User: The target is an ESAT-6-like protein from Eubacteriales, with this sequence: MEGIIKVSAQELMNASSEFQARNTSINDITAQMLSLARNLNSQWEGEAASAYINKFNELEDDMQMINKKITEHVNDLQEMAQQYESAEKQAQELSAGVNANLIS

The starting binder is this nanobody: DVQLVESGGGLVQPGGSLRLSCAASGFTSIYALFGWFRQAPGKEREFIGAIYGSGRITYYADSEQGRFTISRDNSKNTLYLQMNSLRPEDTAVYYCAKDSKKFYGLYDPRDYAYWGQGTLVTVSS

Predicted starting complex, target first:
Amino acid sequence: MEGIIKVSAQELMNASSEFQARNTSINDITAQMLSLARNLNSQWEGEAASAYINKFNELEDDMQMINKKITEHVNDLQEMAQQYESAEKQAQELSAGVNANLIS
Amino acid sequence: DVQLVESGGGLVQPGGSLRLSCAASGFTSIYALFGWFRQAPGKEREFIGAIYGSGRITYYADSEQGRFTISRDNSKNTLYLQMNSLRPEDTAVYYCAKDSKKFYGLYDPRDYAYWGQGTLVTVSS
């Protein structure tokens, strides 16, 4: 049976980069939608309903929270990739040290 | 607390260029709205333009017709106003401002709650 396919540091970094790109796209689309609402609200003469303004503020806050959570996952993936690289490097150094001792 | 500090004002010849900076701090939202305004002696504050979100969405007053460009360096939390083809009537104190979220608009000074101290631009030969 083929063993468990391990996630490499490079695969973690690739996933991190993709999450970053998706987050950027989400934020750009959201900003475009919210800017339309800001522009429309600037053109209204009457007192726009406070509830309507509050709904846009709530959406903005919710999307900020989503951005924060995705950014945290991006950072976590990058930290995991660094940990895998460090562990692999340490294992290689230990193997080299054992080989040197066996020669002596 | 939100703080805004303008810099880069000074004396410039007609037809010249000047870049103003606004160092911004005290906020974390990626959906912040920033505006540039100016106020000539004896006049009300005049909207120049605004920048929203990560810096890809900009709005300009019709009167500026491409002479001014607003940009943002998110790594430095710094806003810029590039002014080209300056004229004596551009002489004013220039302000940067950040949205209040109270009115959810773009063009009115009331849409902005936080203001810098301003930087003077004088265009004279």

Model: All structures and binding outcomes here are computed predictions about the interface, with no experiment behind them.

User: What happens when the binder changes tyrosine 31 to histidine, tyrosine 52 to glutamine and lysine 101 to tyrosine?

Model: Tyr31 hydrogen-bonds to the target's Asn27 and lies against Thr30, Ala31, Glu60, Met63 and Gln64. Tyr52 hydrogen-bonds to target Glu60, and Lys101 forms a salt bridge with target Asp61. This design is predicted to bind far more weakly. It has no reliable pose, so blaming the lost tyrosine rings or the lost charge is only inference.

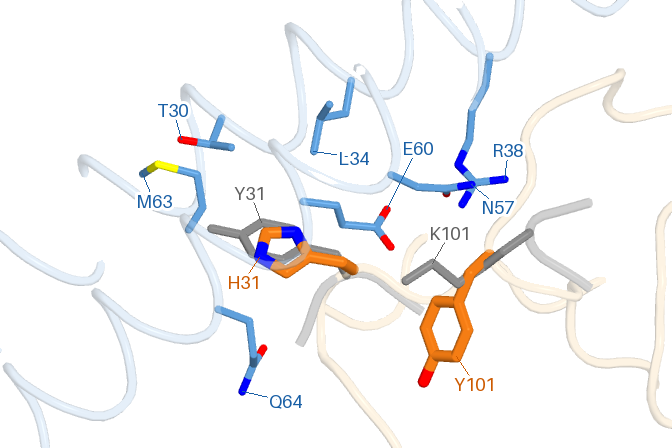
Tyrosine 31 to histidine and lysine 101 to tyrosine are overlaid on the parent pose, with old side chains gray, new ones orange and target residues, including Asn57, Glu60 and Met63, blue. Throughout, dashed lines are the polar contacts of just the one model drawn; the text goes by what most predictions agree on, which may be fewer bonds.

User: What about isoleucine 30 to glutamate with tyrosine 107 to glutamine?

Model: Ile30 rests against the target's Asn27 and Asn67, with a backbone hydrogen bond to Gln64. Tyr107 hydrogen-bonds to target Asn39 and touches Ser42. The pair is expected to hurt badly. The new contacts are uncertain, but a charge may be costly where isoleucine offers a nonpolar surface.

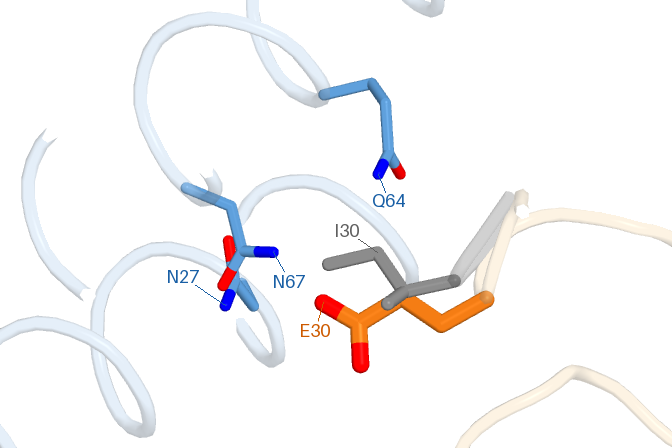
Isoleucine 30 to glutamate is overlaid on the parent pose near target Asn27, Gln64 and Asn67.

User: And tyrosine 31 to tryptophan, isoleucine 57 to valine and phenylalanine 103 to tyrosine?

Model: Tyr31 spans the helical stretches around target Thr30 and Met63, Ile57 meets target Ala31, Gln32 and Ser35, and the Phe103 backbone bonds to target Asn41. Predicted binding is about unchanged, and the parent sequence stays. Trp31 keeps tyrosine's neighbors and reaches target Leu34, suggesting room for a larger ring. Val57 sits against target Asp28 and Ala31, while Tyr103 only grazes Asn41. Binder Tyr52 gains hydrogen bonds as Ile30 loses contacts, so the effects may cancel.

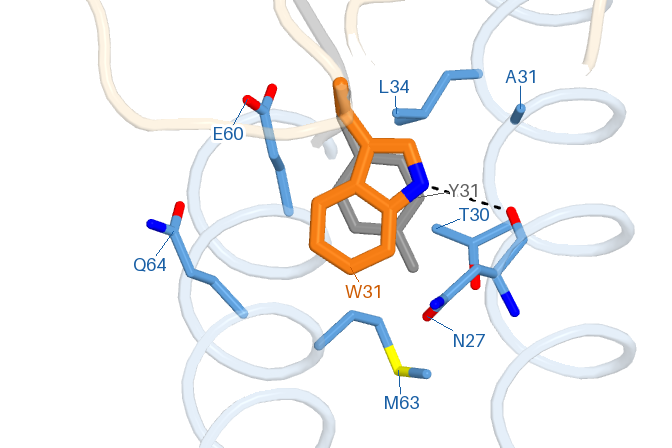
Tyrosine 31 to tryptophan is shown among target Asn27, Leu34, Glu60 and Met63.

User: How about serine 29 to glycine, isoleucine 30 to methionine and tyrosine 104 to phenylalanine?

Model: Ser29 just brushes target Gln64, beside Ile30's backbone bond, while Tyr104 nestles among target Ala37, Arg38, Ile53 and Phe56. The combination is predicted to destabilize the complex greatly, leaving no clear pose. Glycine and methionine might make the CDR1 loop too flexible, though neither is isolated here.

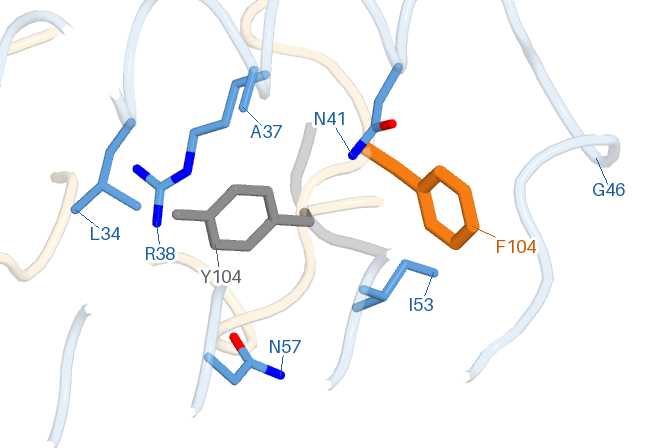
Tyrosine 104 to phenylalanine appears beside target Ala37, Arg38, Asn41 and Ile53.

User: What does tyrosine 31 to leucine do alone?

Model: The tyrosine ring covers a broad target patch running from Asn27 across to Met63. Much weaker binding is predicted. Leucine cannot be placed reliably, but the result suggests that being hydrophobic is not enough without a ring's reach and flat face.

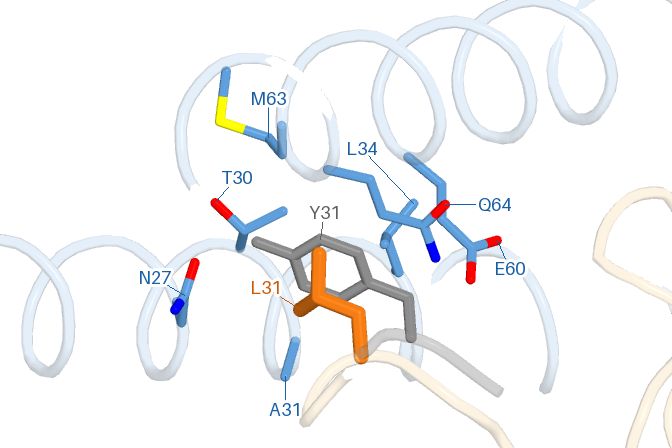
Tyrosine 31 to leucine is shown with target Asn27, Thr30 and Met63.

User: And isoleucine 30 to threonine with arginine 56 to asparagine?

Model: Ile30 touches target Asn27 and Asn67, and Arg56 makes a salt bridge with target Asp28. These substitutions are expected to hurt. No dependable arrangement emerges, and either the lost charge pair or threonine's smaller, more polar surface could be responsible.

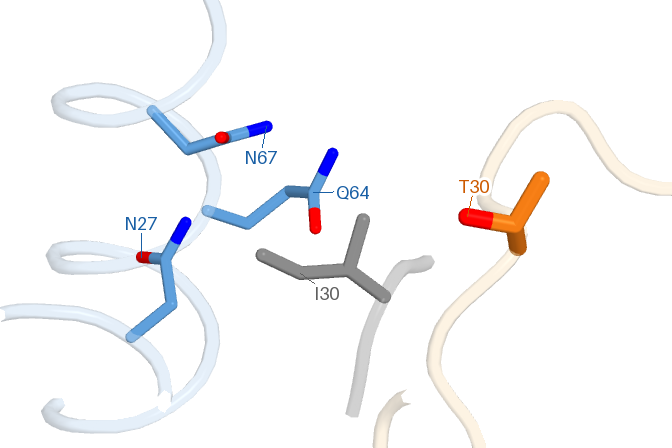
Isoleucine 30 to threonine is superimposed on the parent pose by target Asn27, Gln64 and Asn67.

User: What about tyrosine 52 to tryptophan?

Model: Tyr52, in CDR2, lies along the target's Ala31, Leu34, Ser35 and Arg38 and bonds to Glu60. Tryptophan is predicted to destabilize the complex severely. Its contacts are unresolved, but the fused rings may be too bulky here, and they lack tyrosine's hydroxyl.

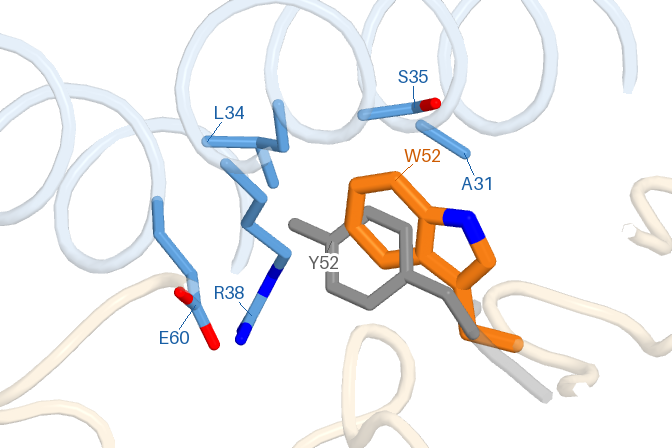
Tyrosine 52 to tryptophan is drawn with target Ala31, Leu34, Ser35, Arg38 and Glu60.

User: How does isoleucine 30 to asparagine fare?

Model: Isoleucine sets its branched hydrocarbon against target Asn27 and Asn67. The design is predicted to bind much more weakly and has no settled pose. Those neighbors are polar, yet they apparently suit a nonpolar partner better than another amide.

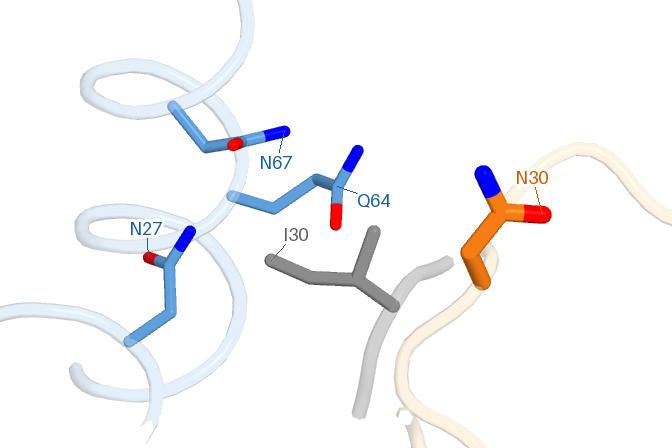
Isoleucine 30 to asparagine is laid over the parent pose near target Asn27, Gln64 and Asn67.

User: What about serine 29 to threonine, lysine 101 to serine and tyrosine 104 to tryptophan?

Model: Ser29 hardly meets the target, Lys101 engages target Asn57 and Asp61, and Tyr104 leans on target Ile53 and Phe56. Together the substitutions are expected to hurt greatly. The geometry is uncertain, but serine cannot keep the salt bridge, and tryptophan may crowd its site.

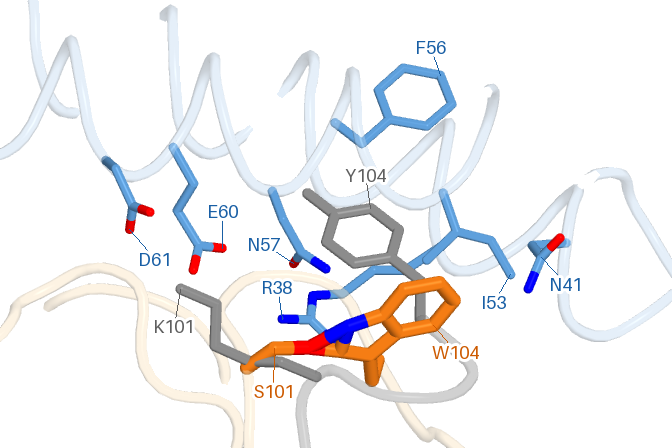
Tyrosine 104 to tryptophan and lysine 101 to serine are overlaid on the parent pose by target Ile53, Phe56, Asn57 and Asp61.

User: And aspartate 99 to serine by itself?

Model: Asp99, in CDR3, forms a salt bridge with target Arg38. Predicted binding falls sharply. No trustworthy pose remains, probably because Arg38 needs a countercharge while the binder's Leu33, Tyr52, Tyr104 and Leu106 surround it.

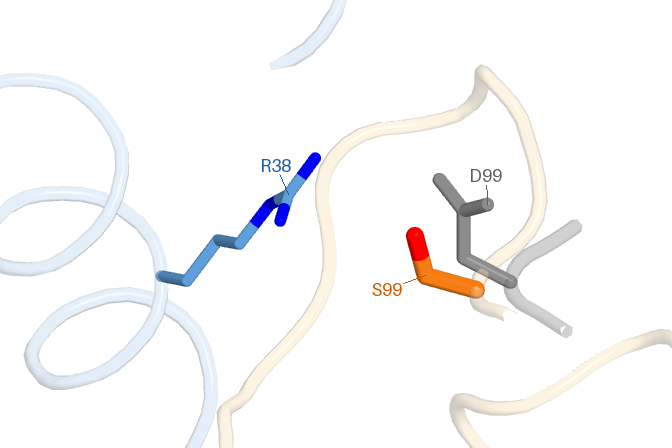
Aspartate 99 to serine is shown with target Arg38.

User: How about tyrosine 52 to alanine, lysine 101 to arginine and tyrosine 104 to tryptophan?

Model: Both tyrosines touch target Arg38, and Lys101 pairs with target Asp61. This set is predicted to destabilize the complex strongly, with no clear placement of the binder. Arginine preserves the charge, so removing one ring and enlarging another seem likelier causes.

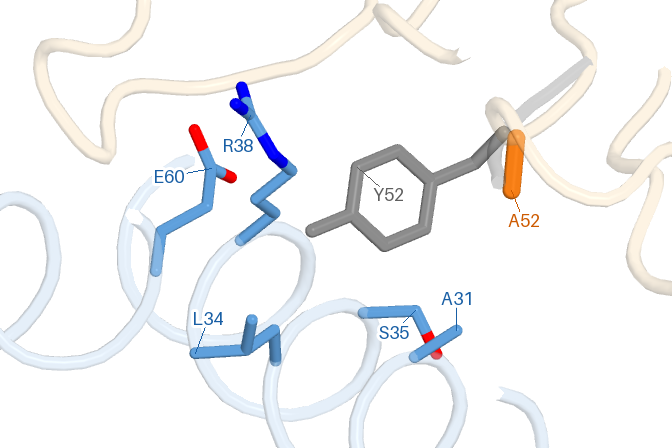
Tyrosine 52 to alanine is superimposed on the parent pose near target Leu34, Ser35 and Arg38.

User: What of isoleucine 30 to valine, leucine 33 to glutamate and tyrosine 52 to phenylalanine?

Model: Ile30 meets target Asn27 and Asn67, Leu33 touches target Arg38, and Tyr52 bonds to target Glu60. The prediction is far weaker binding, without interpretable contacts. Glutamate could in principle pair with Arg38, but it might repel the binder's own Asp99. The trimmed isoleucine and missing hydroxyl may also matter.

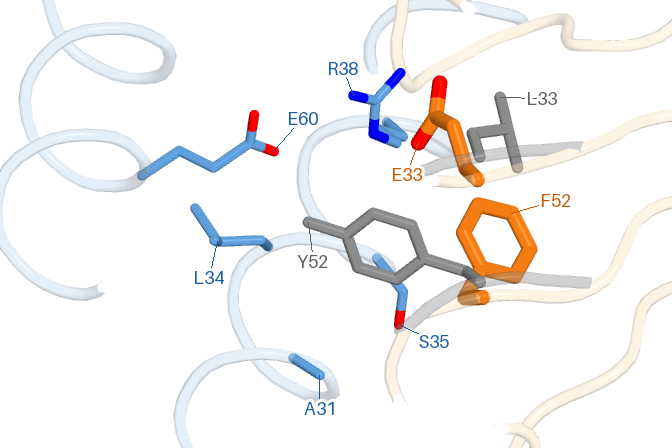
Tyrosine 52 to phenylalanine and leucine 33 to glutamate are overlaid on the parent pose by target Ser35, Arg38 and Glu60.

User: And isoleucine 30 to proline?

Model: Besides its side-chain packing, Ile30 uses its backbone to bond to target Gln64. Proline is expected to hurt. Its position is uncertain, but it restricts the backbone and lacks an amide hydrogen, which could disturb this part of the loop.

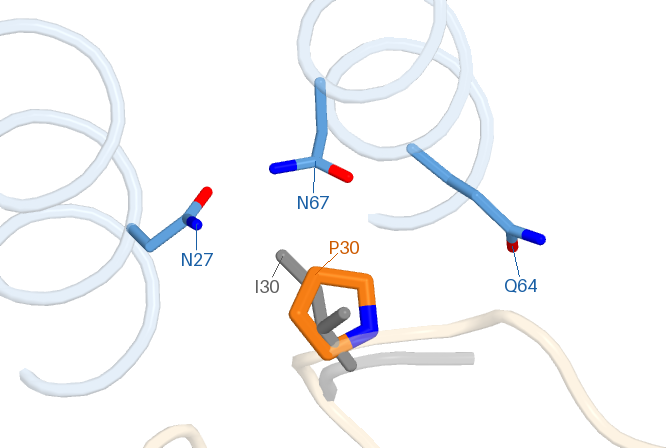
Isoleucine 30 to proline appears with target Asn27, Gln64 and Asn67.

User: What about leucine 33 to histidine, tyrosine 104 to phenylalanine and tyrosine 107 to phenylalanine?

Model: Leu33 and Tyr104 both contact target Arg38, while Tyr107 hydrogen-bonds to target Asn39. The complex is predicted to be much less stable, and no pose is convincing. Histidine may fit poorly beside the arginine, or a lost hydroxyl may count; this design cannot separate them.

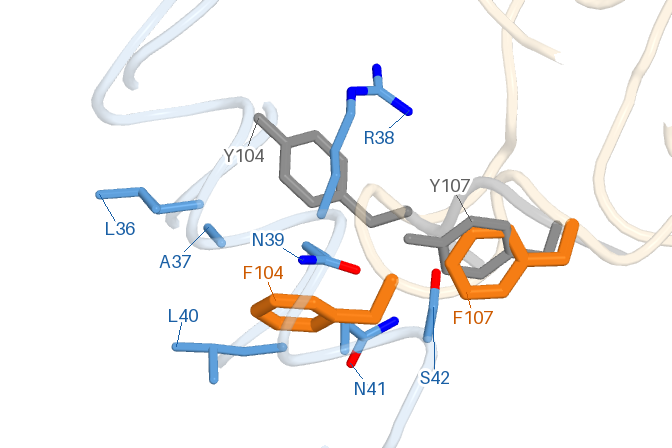
Tyrosine 104 to phenylalanine and tyrosine 107 to phenylalanine are laid over the parent pose near target Arg38, Asn39 and Ser42.

User: How does tyrosine 31 to isoleucine do?

Model: Tyr31 presses against target Thr30, Met63 and their neighbors. Isoleucine is predicted to bind far more weakly. Its contacts are unknown, but as with leucine, a short branched chain seems unable to replace the ring.

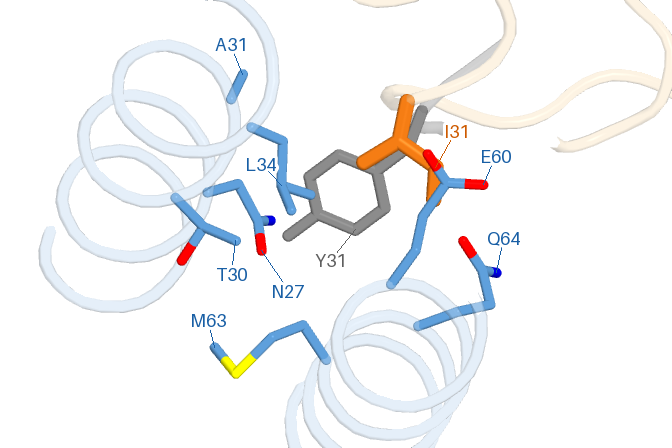
Tyrosine 31 to isoleucine is overlaid on the parent pose among target Thr30, Leu34 and Met63.

User: And tyrosine 31 to phenylalanine, lysine 101 to arginine and tyrosine 104 to phenylalanine?

Model: Tyr31 bonds to target Asn27, Lys101 pairs with target Asp61, and Tyr104 sits against target Ile53 and Phe56. This design is predicted to bind more tightly and becomes the parent sequence. Phe31 gives up the Asn27 bond but keeps most of the packing and reaches target Leu34. Arg101 forms salt bridges with target Glu60 and Asp61, while Glu60 trades its hydrogen bond from binder Tyr52 to Ser29. Phe104 keeps its packing but loses a backbone bond to target Asn41.

Arginine's broad charged group plausibly suits the acidic patch, though no substitution can take sole credit. Arg101 and Phe104 also occur in designs predicted to bind far more weakly, so the accompanying changes matter.

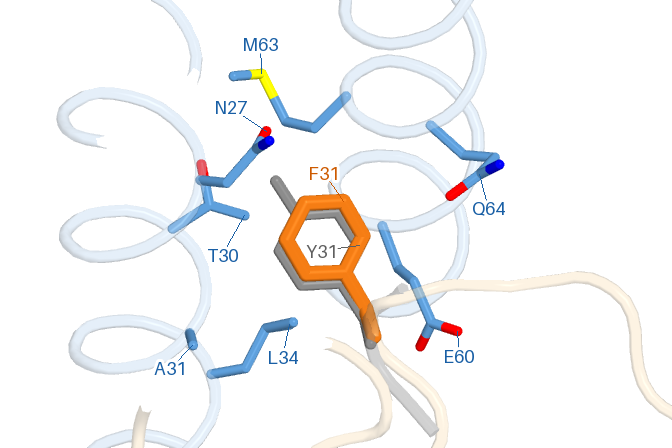
Tyrosine 31 to phenylalanine is shown among target Asn27, Leu34, Glu60 and Met63.

User: What does phenylalanine 103 to glutamate do?

Model: In the new parent sequence, Phe103 rests against target Glu45. The substitution is predicted to stabilize the complex and is kept. Glu103 makes a backbone hydrogen bond to target Asn41. No side-chain contact explains the gain; perhaps removing the ring lets CDR3 settle better.

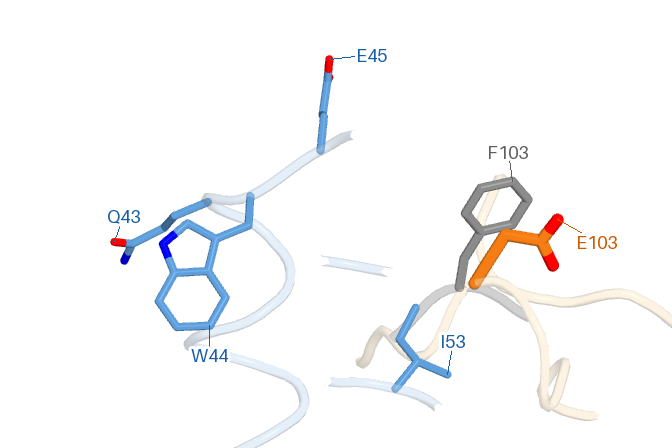
Phenylalanine 103 to glutamate is drawn with target Gln43, Trp44, Glu45 and Ile53.

User: How about isoleucine 57 to valine with aspartate 108 to asparagine?

Model: Ile57 now touches target Asp28 and Ala31, while Asp108 has no consistent target partner. The pair is expected to help, and both join the parent sequence. Val57 keeps the same neighbors, and Asn108 hydrogen-bonds to the backbone of target Ser42. Binder Phe31 and Leu106 gain packing, Phe104 swaps target Ala37 for Asn57, and Tyr59 loses target Ser35. Asparagine's ability to donate a hydrogen bond may explain the gain, but its effect is not isolated.

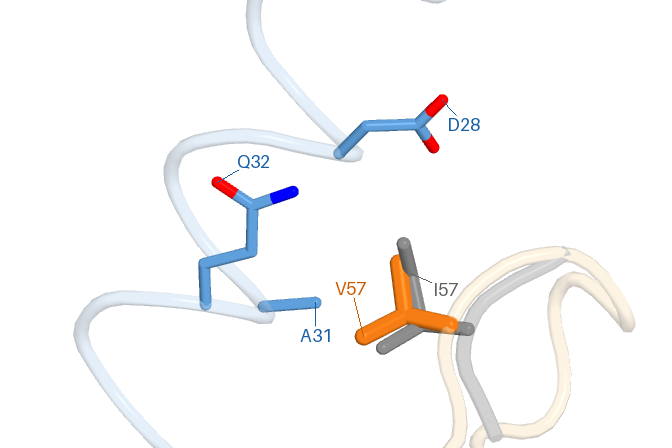
Isoleucine 57 to valine appears beside target Asp28, Ala31 and Gln32.

User: And isoleucine 30 to asparagine, arginine 101 to leucine and tyrosine 107 to threonine?

Model: Ile30 still meets target Asn27 and Asn67, Arg101 pairs with target Glu60 and Asp61, and Tyr107 contacts target Ser42. Far weaker binding is predicted, so the parent sequence stays. The pose is unresolved, but leucine cannot form the salt bridges, and Asn30 is already expected to hurt on its own.

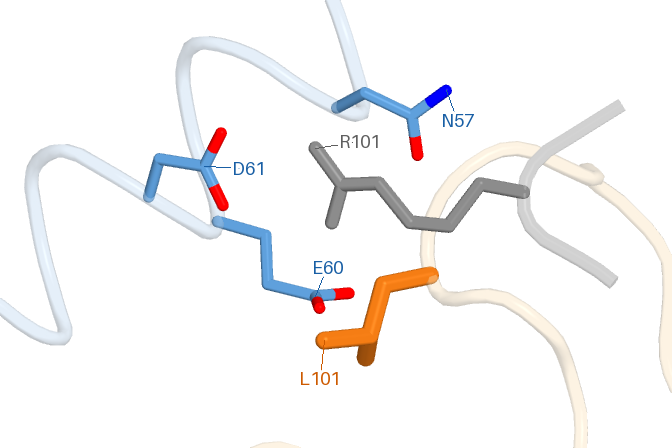
Arginine 101 to leucine is superimposed on the parent pose near target Asn57, Glu60 and Asp61.

User: Which design is best overall?

Model: It combines tyrosine 31 to phenylalanine, isoleucine 57 to valine, lysine 101 to arginine, phenylalanine 103 to glutamate, tyrosine 104 to phenylalanine and aspartate 108 to asparagine. It is predicted to bind far more tightly than the starting nanobody, with moderate confidence in the modelled interface.

Its sequence is: DVQLVESGGGLVQPGGSLRLSCAASGFTSIFALFGWFRQAPGKEREFIGAIYGSGRVTYYADSEQGRFTISRDNSKNTLYLQMNSLRPEDTAVYYCAKDSRKEFGLYNPRDYAYWGQGTLVTVSS

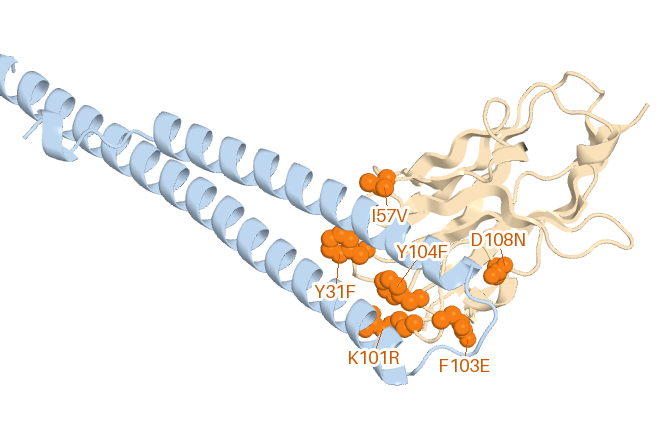
The whole final complex has the target in pale blue and the binder in pale orange, with side chains that differ from the start as orange spheres.

User: What does this target want from a binder?

Model: The predictions favor aromatic rings against the target's helices, supported by matched charges. They prefer a ring such as phenylalanine at binder position 31, facing target Thr30, Leu34 and Met63, with isoleucine at 30 beside it. They also favor tyrosine at 52, near target Ala31 and Ser35, and accept phenylalanine or tyrosine at 104, against target Ile53 and Phe56.

The favored charge pairs are binder Asp99 with target Arg38, Arg101 with target Glu60 and Asp61, and, less certainly, Arg56 with target Asp28. In CDR3, glutamate is preferred to phenylalanine at 103, although it has no steady contact in the final model, and asparagine at 108 offers a bond to target Ser42.

The predictions argue against leucine or isoleucine at 31, tryptophan at 52, replacing Ile30 and removing the charge at 99. Tryptophan at 104, uncharged residues at 101 and changes at 33 or 107 also look risky, but they appear only alongside other substitutions.